Interviewer: What surface does this minibinder cover? Its target is the phage gp6-like head-tail connector protein from Bacillota, possibly one domain of it.

The target sequence is MKISDVTIDDLKEYAHVYHNEDDKLFTSILAAGKSYIKGYTGLSIEKMDELEDITIVLFVLSNEMYDNRTFSVQDDKVNFVVKSILDMHSINLL

The starting binder is QDLAGRDYLVFVFLEDADPGPPFVEILYRGPDAERVYRVFDADGEEVREEVDVRLKPGIRTVQDIVDDVRERFADYPDLKIWVLRLR

Folding the sequences together gives this model.
């Protein structure tokens, strides 16, 4: 699945959310997750669409944002697998 | 934690912000203290970008970022703040 094709329904299914009460929050989380991945890697959206493992990061990160809707610091909360995938594709590693 | 010239991406979720934006993204650029605000609407579309290039010498730690965000958005009692290190 391309990262640009991900919908809030996809995020909700991953998170096992079967109601519509948080749809505004999921919309915000979807946009925030894409922005973080883009900022971390330095990639264009077009390049990110070529990398299916980077889409996995969006699902994991979005689920974490949904489950932990309070203050969070990246180094305390970000999954090692997420950082590993992002670092693998990042052009900002110089 | 010391910012040490690193960039941070901050998401501020403005729960129940009507008619205001649903969230704001703030890029804190290292020692230059440039802050880029990107405002997103309820559909997740960026509707405004603002740049604050003024040096903010009091922002040296992640806690200082949180304090800066709470001060700027003091009119919103229920902020959800995510601070993510980019590098």

Designer: Mostly a helical face, including the target's Ser28, Ala32, Tyr36 and Met65, plus the loop around its Ser72. The binder lays its sheet across this surface. All structures and binding effects here are computed estimates that await experimental confirmation.

Interviewer: Does changing the binder's alanine 42 to proline reduce affinity?

Designer: Yes, the predicted drop is large. Ala42 sits in a loop and only grazes the target's Thr27, yet the mutant has no reliable docked position. So marginal a contact doesn't explain that.

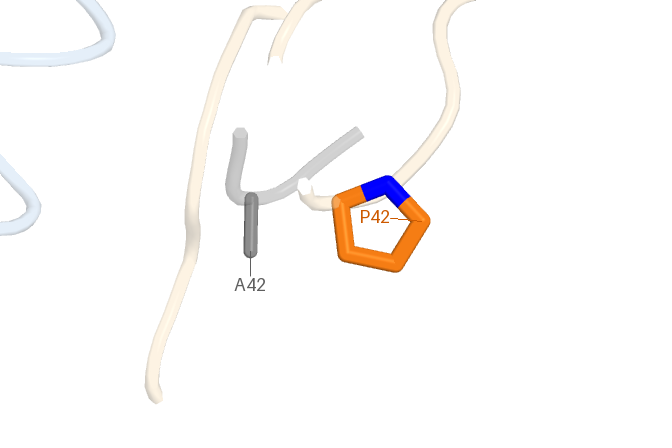
Alanine 42 to proline, with no target residue near enough to draw; close-ups show old side chains gray, new ones orange and target residues blue. Dashes in these pictures mark polar contacts in a single prediction; the text goes by what most predictions agree on, which may be fewer bonds.

Interviewer: How would you rate phenylalanine 23 to leucine?

Designer: Most likely very harmful to predicted binding. In the second strand, Phe23 lies on the target's Ser28, Ala31 and Ala32. With leucine, no convincing complex emerges. Those small residues probably leave a flat patch that a ring covers better.

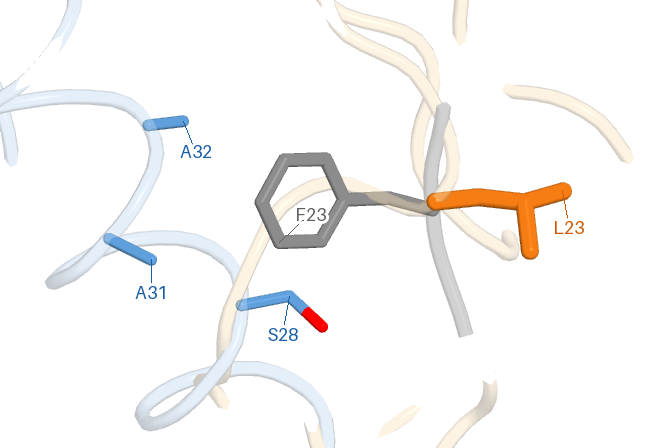
Phenylalanine 23 to leucine, laid onto the earlier pose, with the target's Ser28, Ala31 and Ala32.

Interviewer: Is alanine 42 to proline deleterious together with lysine 80 to tyrosine?

Designer: No, the pair is predicted to be advantageous, and becomes the best design so far. Pro42 still only brushes the target's Thr27. In the fifth strand, Tyr80 rests against the target's Arg69, as lysine did, but without a competing positive charge. Since proline alone fares badly, tyrosine is the likelier source of the gain.

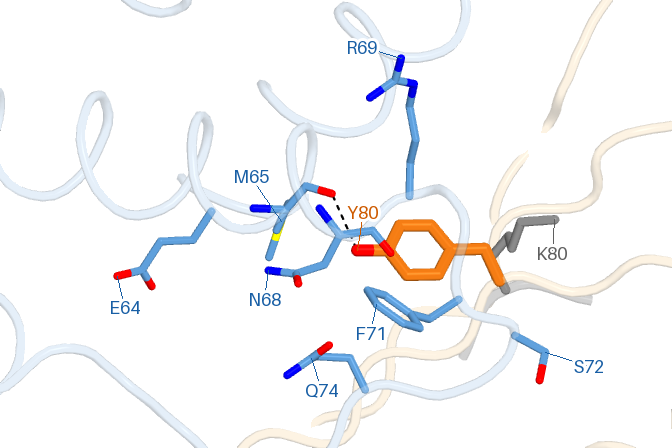
Lysine 80 to tyrosine, with target residues including Met65, Asn68 and Arg69.

Interviewer: True or false: proline 22 to glycine, glutamate 25 to leucine and arginine 35 to isoleucine together favor binding.

Designer: False; they are predicted to disfavor it strongly, leaving the binder's placement uncertain. Of these strand residues, only Glu25 holds a steady contact, a hydrogen bond to the target's Ser35. Leucine cannot make that bond, though any of the changes could contribute.

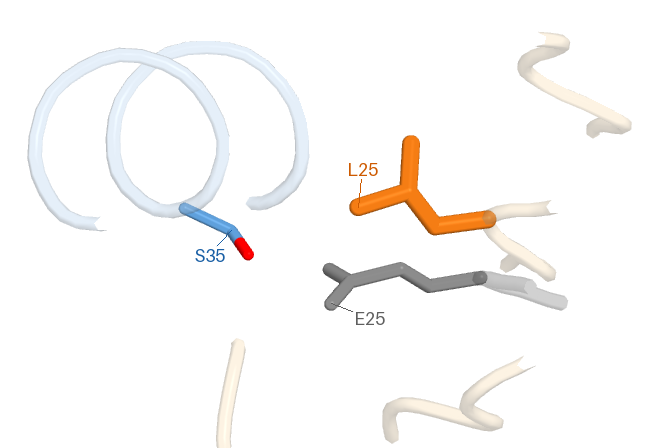
Glutamate 25 to leucine, with the target's Ser35.

Interviewer: Does glutamine 1 to serine, with proline 22 to glycine, improve affinity?

Designer: Yes, predicted affinity improves, and both changes are kept. Position 1 stays away from the target, while Gly22 just reaches its Ser28. Elsewhere, the binder's Phe13 settles onto Ala32 and its Arg38 hydrogen-bonds to Ser35. Removing proline may let the second strand relax, but neither change is tested alone.

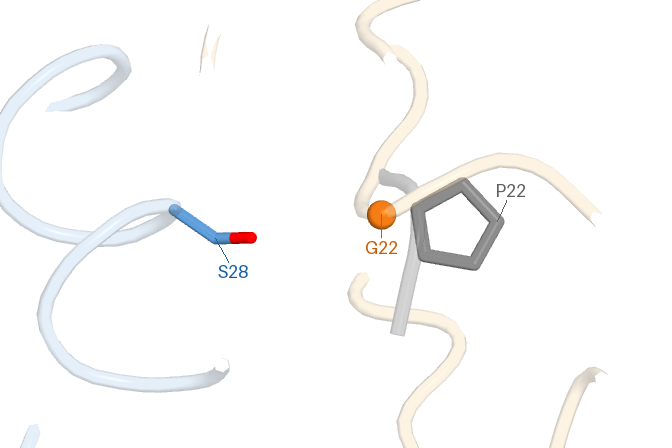
Proline 22 to glycine, with the target's Ser28.

Interviewer: Do arginine 38 to isoleucine and leucine 84 to alanine reduce affinity?

Designer: Yes, the prediction is weaker binding. Isoleucine, in the third strand, gives up arginine's hydrogen bond to the target's Ser35. Ala84, in the fifth, still contacts the target's Tyr36 as leucine did. The missing bond is a plausible cause, though the effects aren't separated.

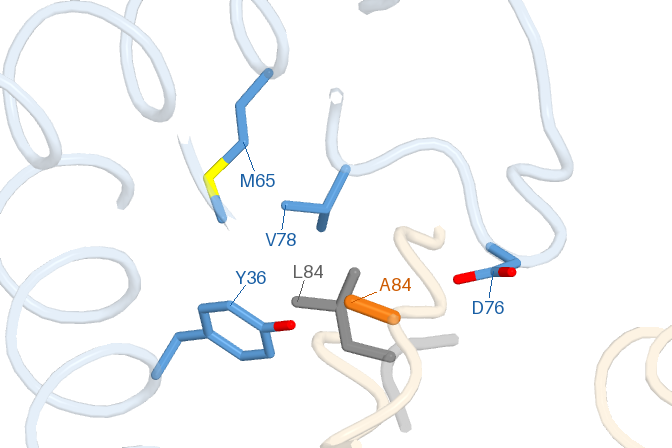
Leucine 84 to alanine, with the target's Tyr36, Met65, Asp76 and Val78.

Interviewer: Rate phenylalanine 11 to leucine, tyrosine 80 to arginine and isoleucine 81 to leucine, taken together.

Designer: Very harmful, by prediction, and the binder shifts position. In the first strand, Leu11 keeps the target's Ala32 and Met65 but loses the ring's reach to Ser35 and Tyr36. Arg80 brings positive charge beside the target's Arg69, and Leu81 loses isoleucine's backbone pairing with Ser72 and Gln74. Each could be costly.

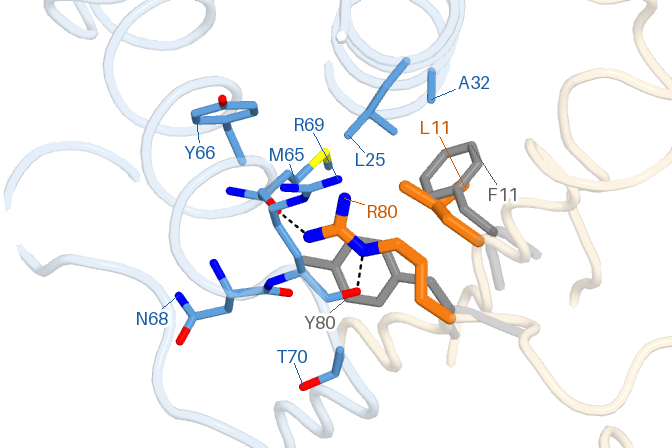
Tyrosine 80 to arginine and phenylalanine 11 to leucine, with target residues including Ala32, Met65 and Arg69.

Interviewer: Is combining glutamate 15 to isoleucine, arginine 70 to isoleucine and valine 83 to alanine deleterious?

Designer: Yes, severely so in the prediction. The binder's loop residue 15 loosens against the target's Leu25, and its helix loses Arg70's hydrogen bond to Ser72. Ala83 drops valine's backbone bonds to the target's Gln74 and Asp76, perhaps because alanine supports a strand less well.

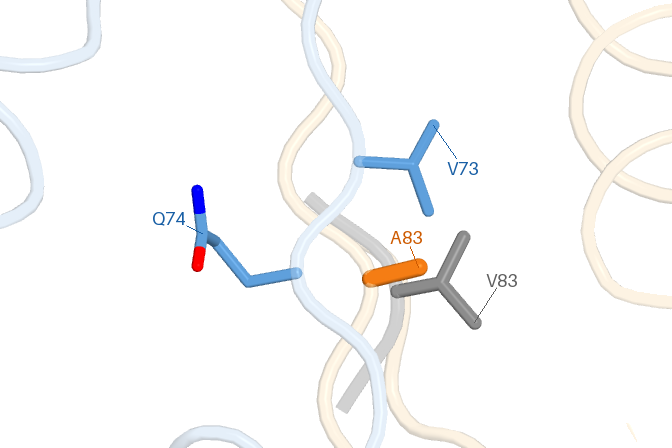
Valine 83 to alanine, with the target's Val73 and Gln74.

Interviewer: True or false: phenylalanine 13 to valine with leucine 86 to valine favors binding.

Designer: False; predicted binding falls sharply, with no dependable pose. In the first strand, Phe13 spans the target's Leu25, Ser28, Ile29 and Ala32, while Leu86, in the tail, leans on Tyr36. Valine may be too short at either site.

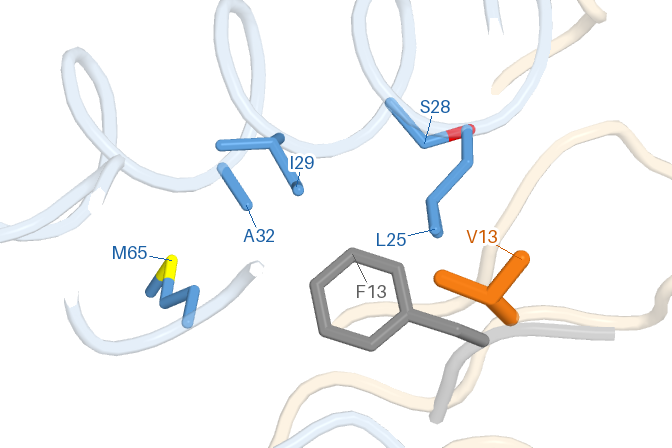
Phenylalanine 13 to valine, with target residues including Leu25, Ile29 and Ala32.

Interviewer: Does valine 66 to leucine improve affinity?

Designer: No, predicted affinity is about steady, so valine stays. From the binder's helix, either side chain touches the target's Val73, and the extra carbon apparently adds little.

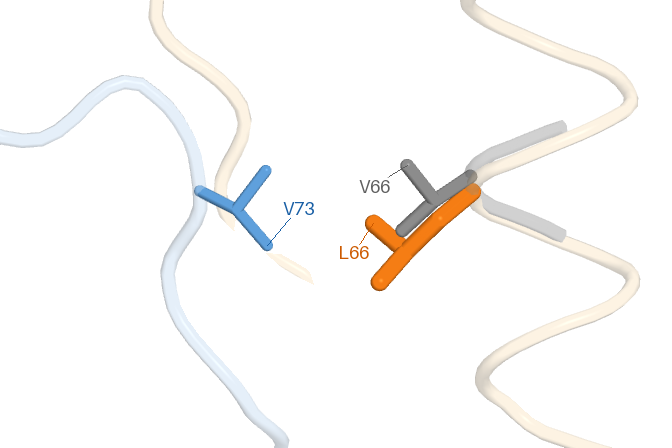
Valine 66 to leucine, with the target's Val73.

Interviewer: Does aspartate 68 to leucine reduce affinity?

Designer: Yes, computed affinity declines. Neither residue at this helix position has a lasting target contact, yet the binder's Arg38 loses its bond to Ser35, and its Arg85 a backbone bond to Asp76. The effect seems indirect, and the contacts don't reveal how.

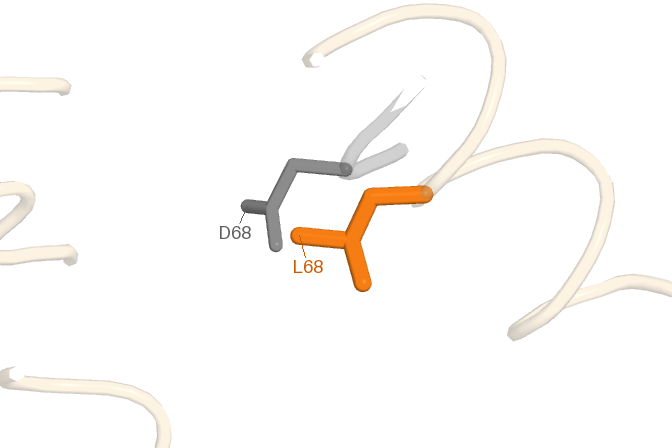
Aspartate 68 to leucine, with no target residue near enough to draw.

Interviewer: How would you rate leucine 84 to tyrosine?

Designer: Most likely very harmful to predicted binding. Tyrosine keeps the target's Tyr36 and adds Met65 and Val78, but the binder's Tyr80 loses its hydrogen bonds to the backbone of Met65 and Asn68. The bulky ring may prop the surfaces apart.

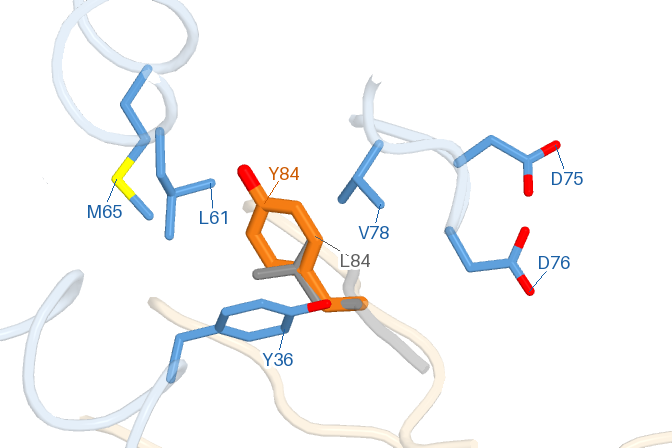
Leucine 84 to tyrosine, with target residues including Tyr36, Met65 and Val78.

Interviewer: Is leucine 84 to glycine deleterious?

Designer: No, it is predicted to help, and this mutant is now the best design so far. Glycine hardly meets the target's Tyr36, but the binder's Trp82 now packs against Tyr36 and Leu61, and its Arg85 gains a backbone hydrogen bond to Tyr36. Removing the side chain seems to make room for neighbors. Alanine may leave too little room, or any benefit may be masked by the accompanying loss of Arg38.

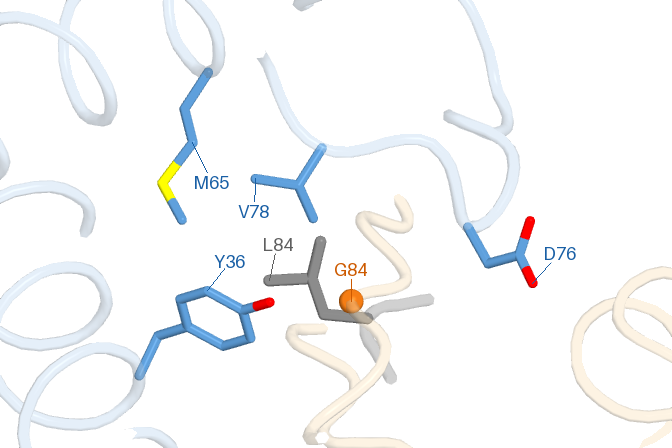
Leucine 84 to glycine, with the target's Tyr36, Met65, Asp76 and Val78.

Interviewer: True or false: phenylalanine 13 to leucine with glutamate 15 to tryptophan favors binding.

Designer: False; the pair is expected to weaken it greatly. Trp15 adds the target's Lys24 to glutamate's contact with Leu25, but Leu13 no longer reaches Ile29 or Ala32. Extra contact at the rim probably cannot replace that central packing.

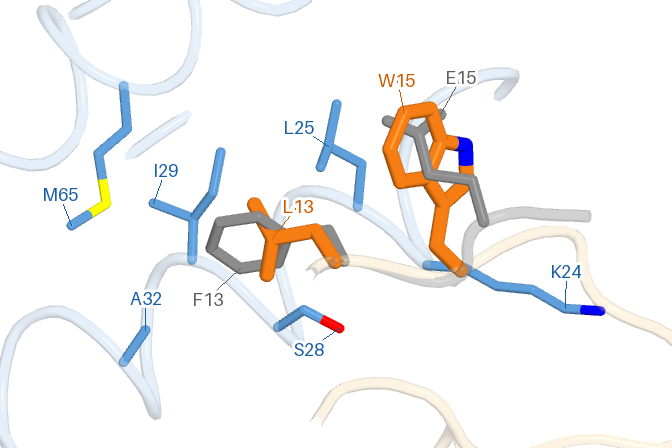
Phenylalanine 13 to leucine and glutamate 15 to tryptophan, with target residues including Lys24, Leu25, Ile29 and Ala32.

Interviewer: Do glutamate 25 to asparagine and isoleucine 81 to methionine improve affinity?

Designer: No, predicted affinity drops steeply. The shorter Asn25 loses the hydrogen bond to the target's Ser35, and the binder's Arg38 lets go of that serine too. Met81 lies against the target's Phe71 but gives up isoleucine's backbone bond to Ser72. Either site could be responsible.

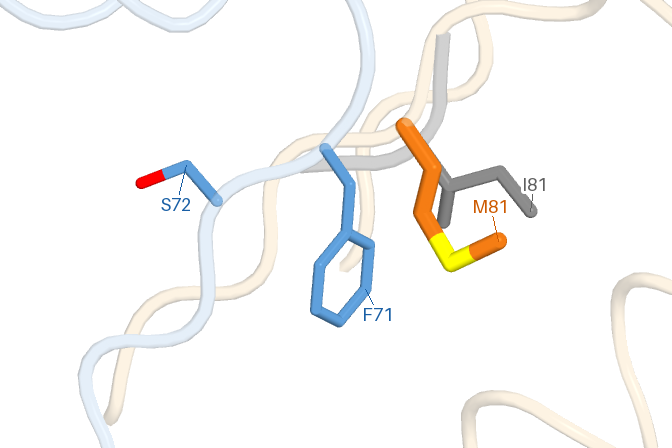
Isoleucine 81 to methionine, with the target's Phe71 and Ser72.

Interviewer: Do leucine 14 to isoleucine, arginine 38 to histidine and leucine 86 to asparagine reduce affinity?

Designer: Yes, by a large predicted margin. Loop residue 14 loses a faint contact with the target's Lys24, and His38 fails to bond to Ser35. Leu86 nestles against the target's Tyr36 and Tyr40, whereas polar asparagine merely skims Gly39 and Tyr40, presumably a poor match for that aromatic patch.

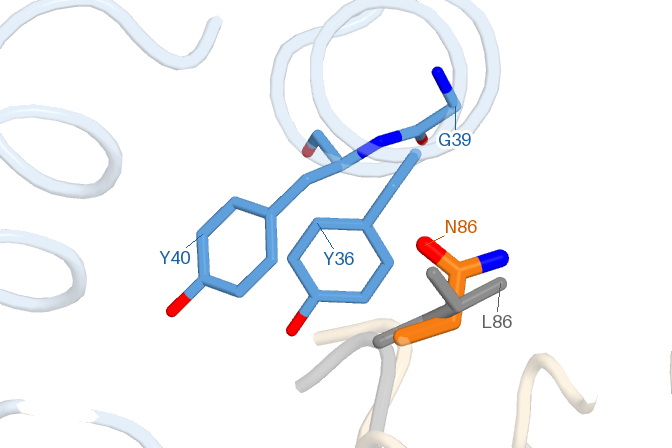
Leucine 86 to asparagine, with the target's Tyr36, Gly39 and Tyr40.

Interviewer: Rate tyrosine 8 to phenylalanine, leucine 9 to lysine and leucine 86 to valine, taken together.

Designer: Very harmful, the prediction says. In the first strand, Phe8 lacks the hydroxyl that can bond to the target's Asp76 and loses that contact. Lys9 still meets the target's Tyr36, though with a charge in place of a hydrophobic tip. Val86 falls short of both Tyr36 and Tyr40. The blame can't be divided.

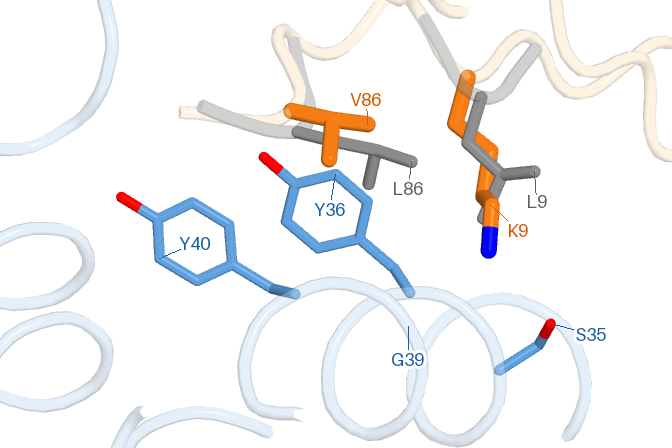
Leucine 9 to lysine and leucine 86 to valine, with the target's Ser35, Tyr36, Gly39 and Tyr40.

Interviewer: Is combining tyrosine 8 to arginine, leucine 9 to methionine and leucine 79 to alanine deleterious?

Designer: No, predicted binding benefits, and all three carry forward. Arg8 trades tyrosine's hydrogen bond to the target's Asp76 for a salt bridge with Asp75. Met9 preserves the packing on Tyr36, and loop position 79 has no steady contact either way. The charge pairing is an attractive explanation, but it isn't isolated.

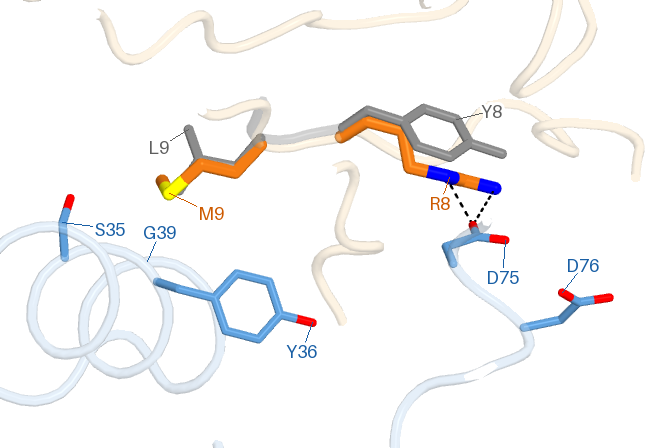
Leucine 9 to methionine and tyrosine 8 to arginine, with target residues including Tyr36, Asp75 and Asp76.

Interviewer: True or false: phenylalanine 13 to leucine with isoleucine 81 to valine favors binding.

Designer: False; the computed loss is large. Val81 forms backbone bonds with the target's Ser72 and Gln74, where isoleucine now makes only light contact. But Leu13 again misses Ile29 and Ala32, which points toward the missing ring.

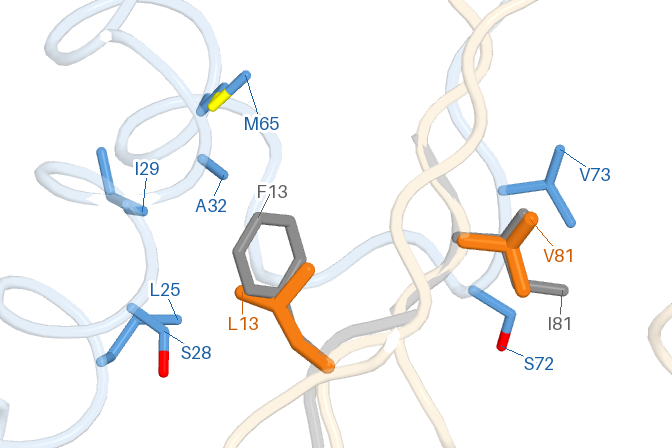
Phenylalanine 13 to leucine and isoleucine 81 to valine, with target residues including Ile29, Ala32 and Ser72.

Interviewer: Which design comes out best overall?

Designer: The one carrying Ser1, Arg8, Met9, Gly22, Pro42, Ala79, Tyr80 and Gly84. It is predicted to bind far better than the start, with a confidently modelled interface.

Its sequence is SDLAGRDRMVFVFLEDADPGPGFVEILYRGPDAERVYRVFDPDGEEVREEVDVRLKPGIRTVQDIVDDVRERFADYPDAYIWVGRLR

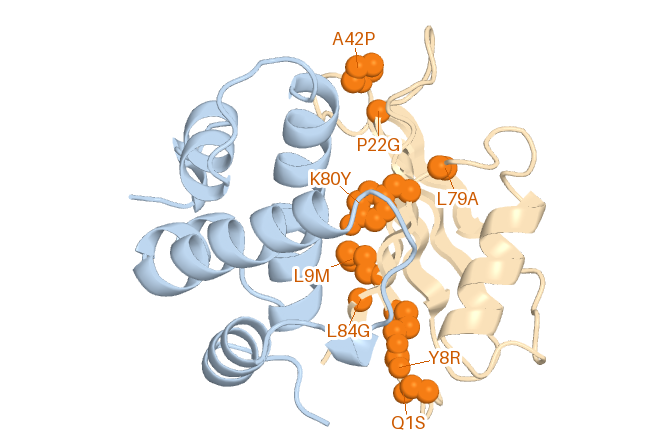
The final complex, with the target pale blue, the binder pale orange and side chains that differ from the start as orange spheres.

Interviewer: What does this target want from a binder?

Designer: The predictions favor phenylalanines at binder positions 11, 13 and 23, covering the helix around the target's Ala32. Around its Tyr36, they favor hydrophobic Met9, Trp82 and Leu86, with glycine at 84 leaving room. They also favor long polar Glu25 and Arg38 bonding to the target's Ser35, Tyr80 beside its Arg69, and Arg8 facing its Asp75.

They disfavor shrinking those phenylalanines or Leu86, adding bulk at 84, placing positive charge at 80, and giving up the bonds to Ser35. Much of that evidence comes from combined changes, so the single changes at 23 and 84 offer the clearest lessons.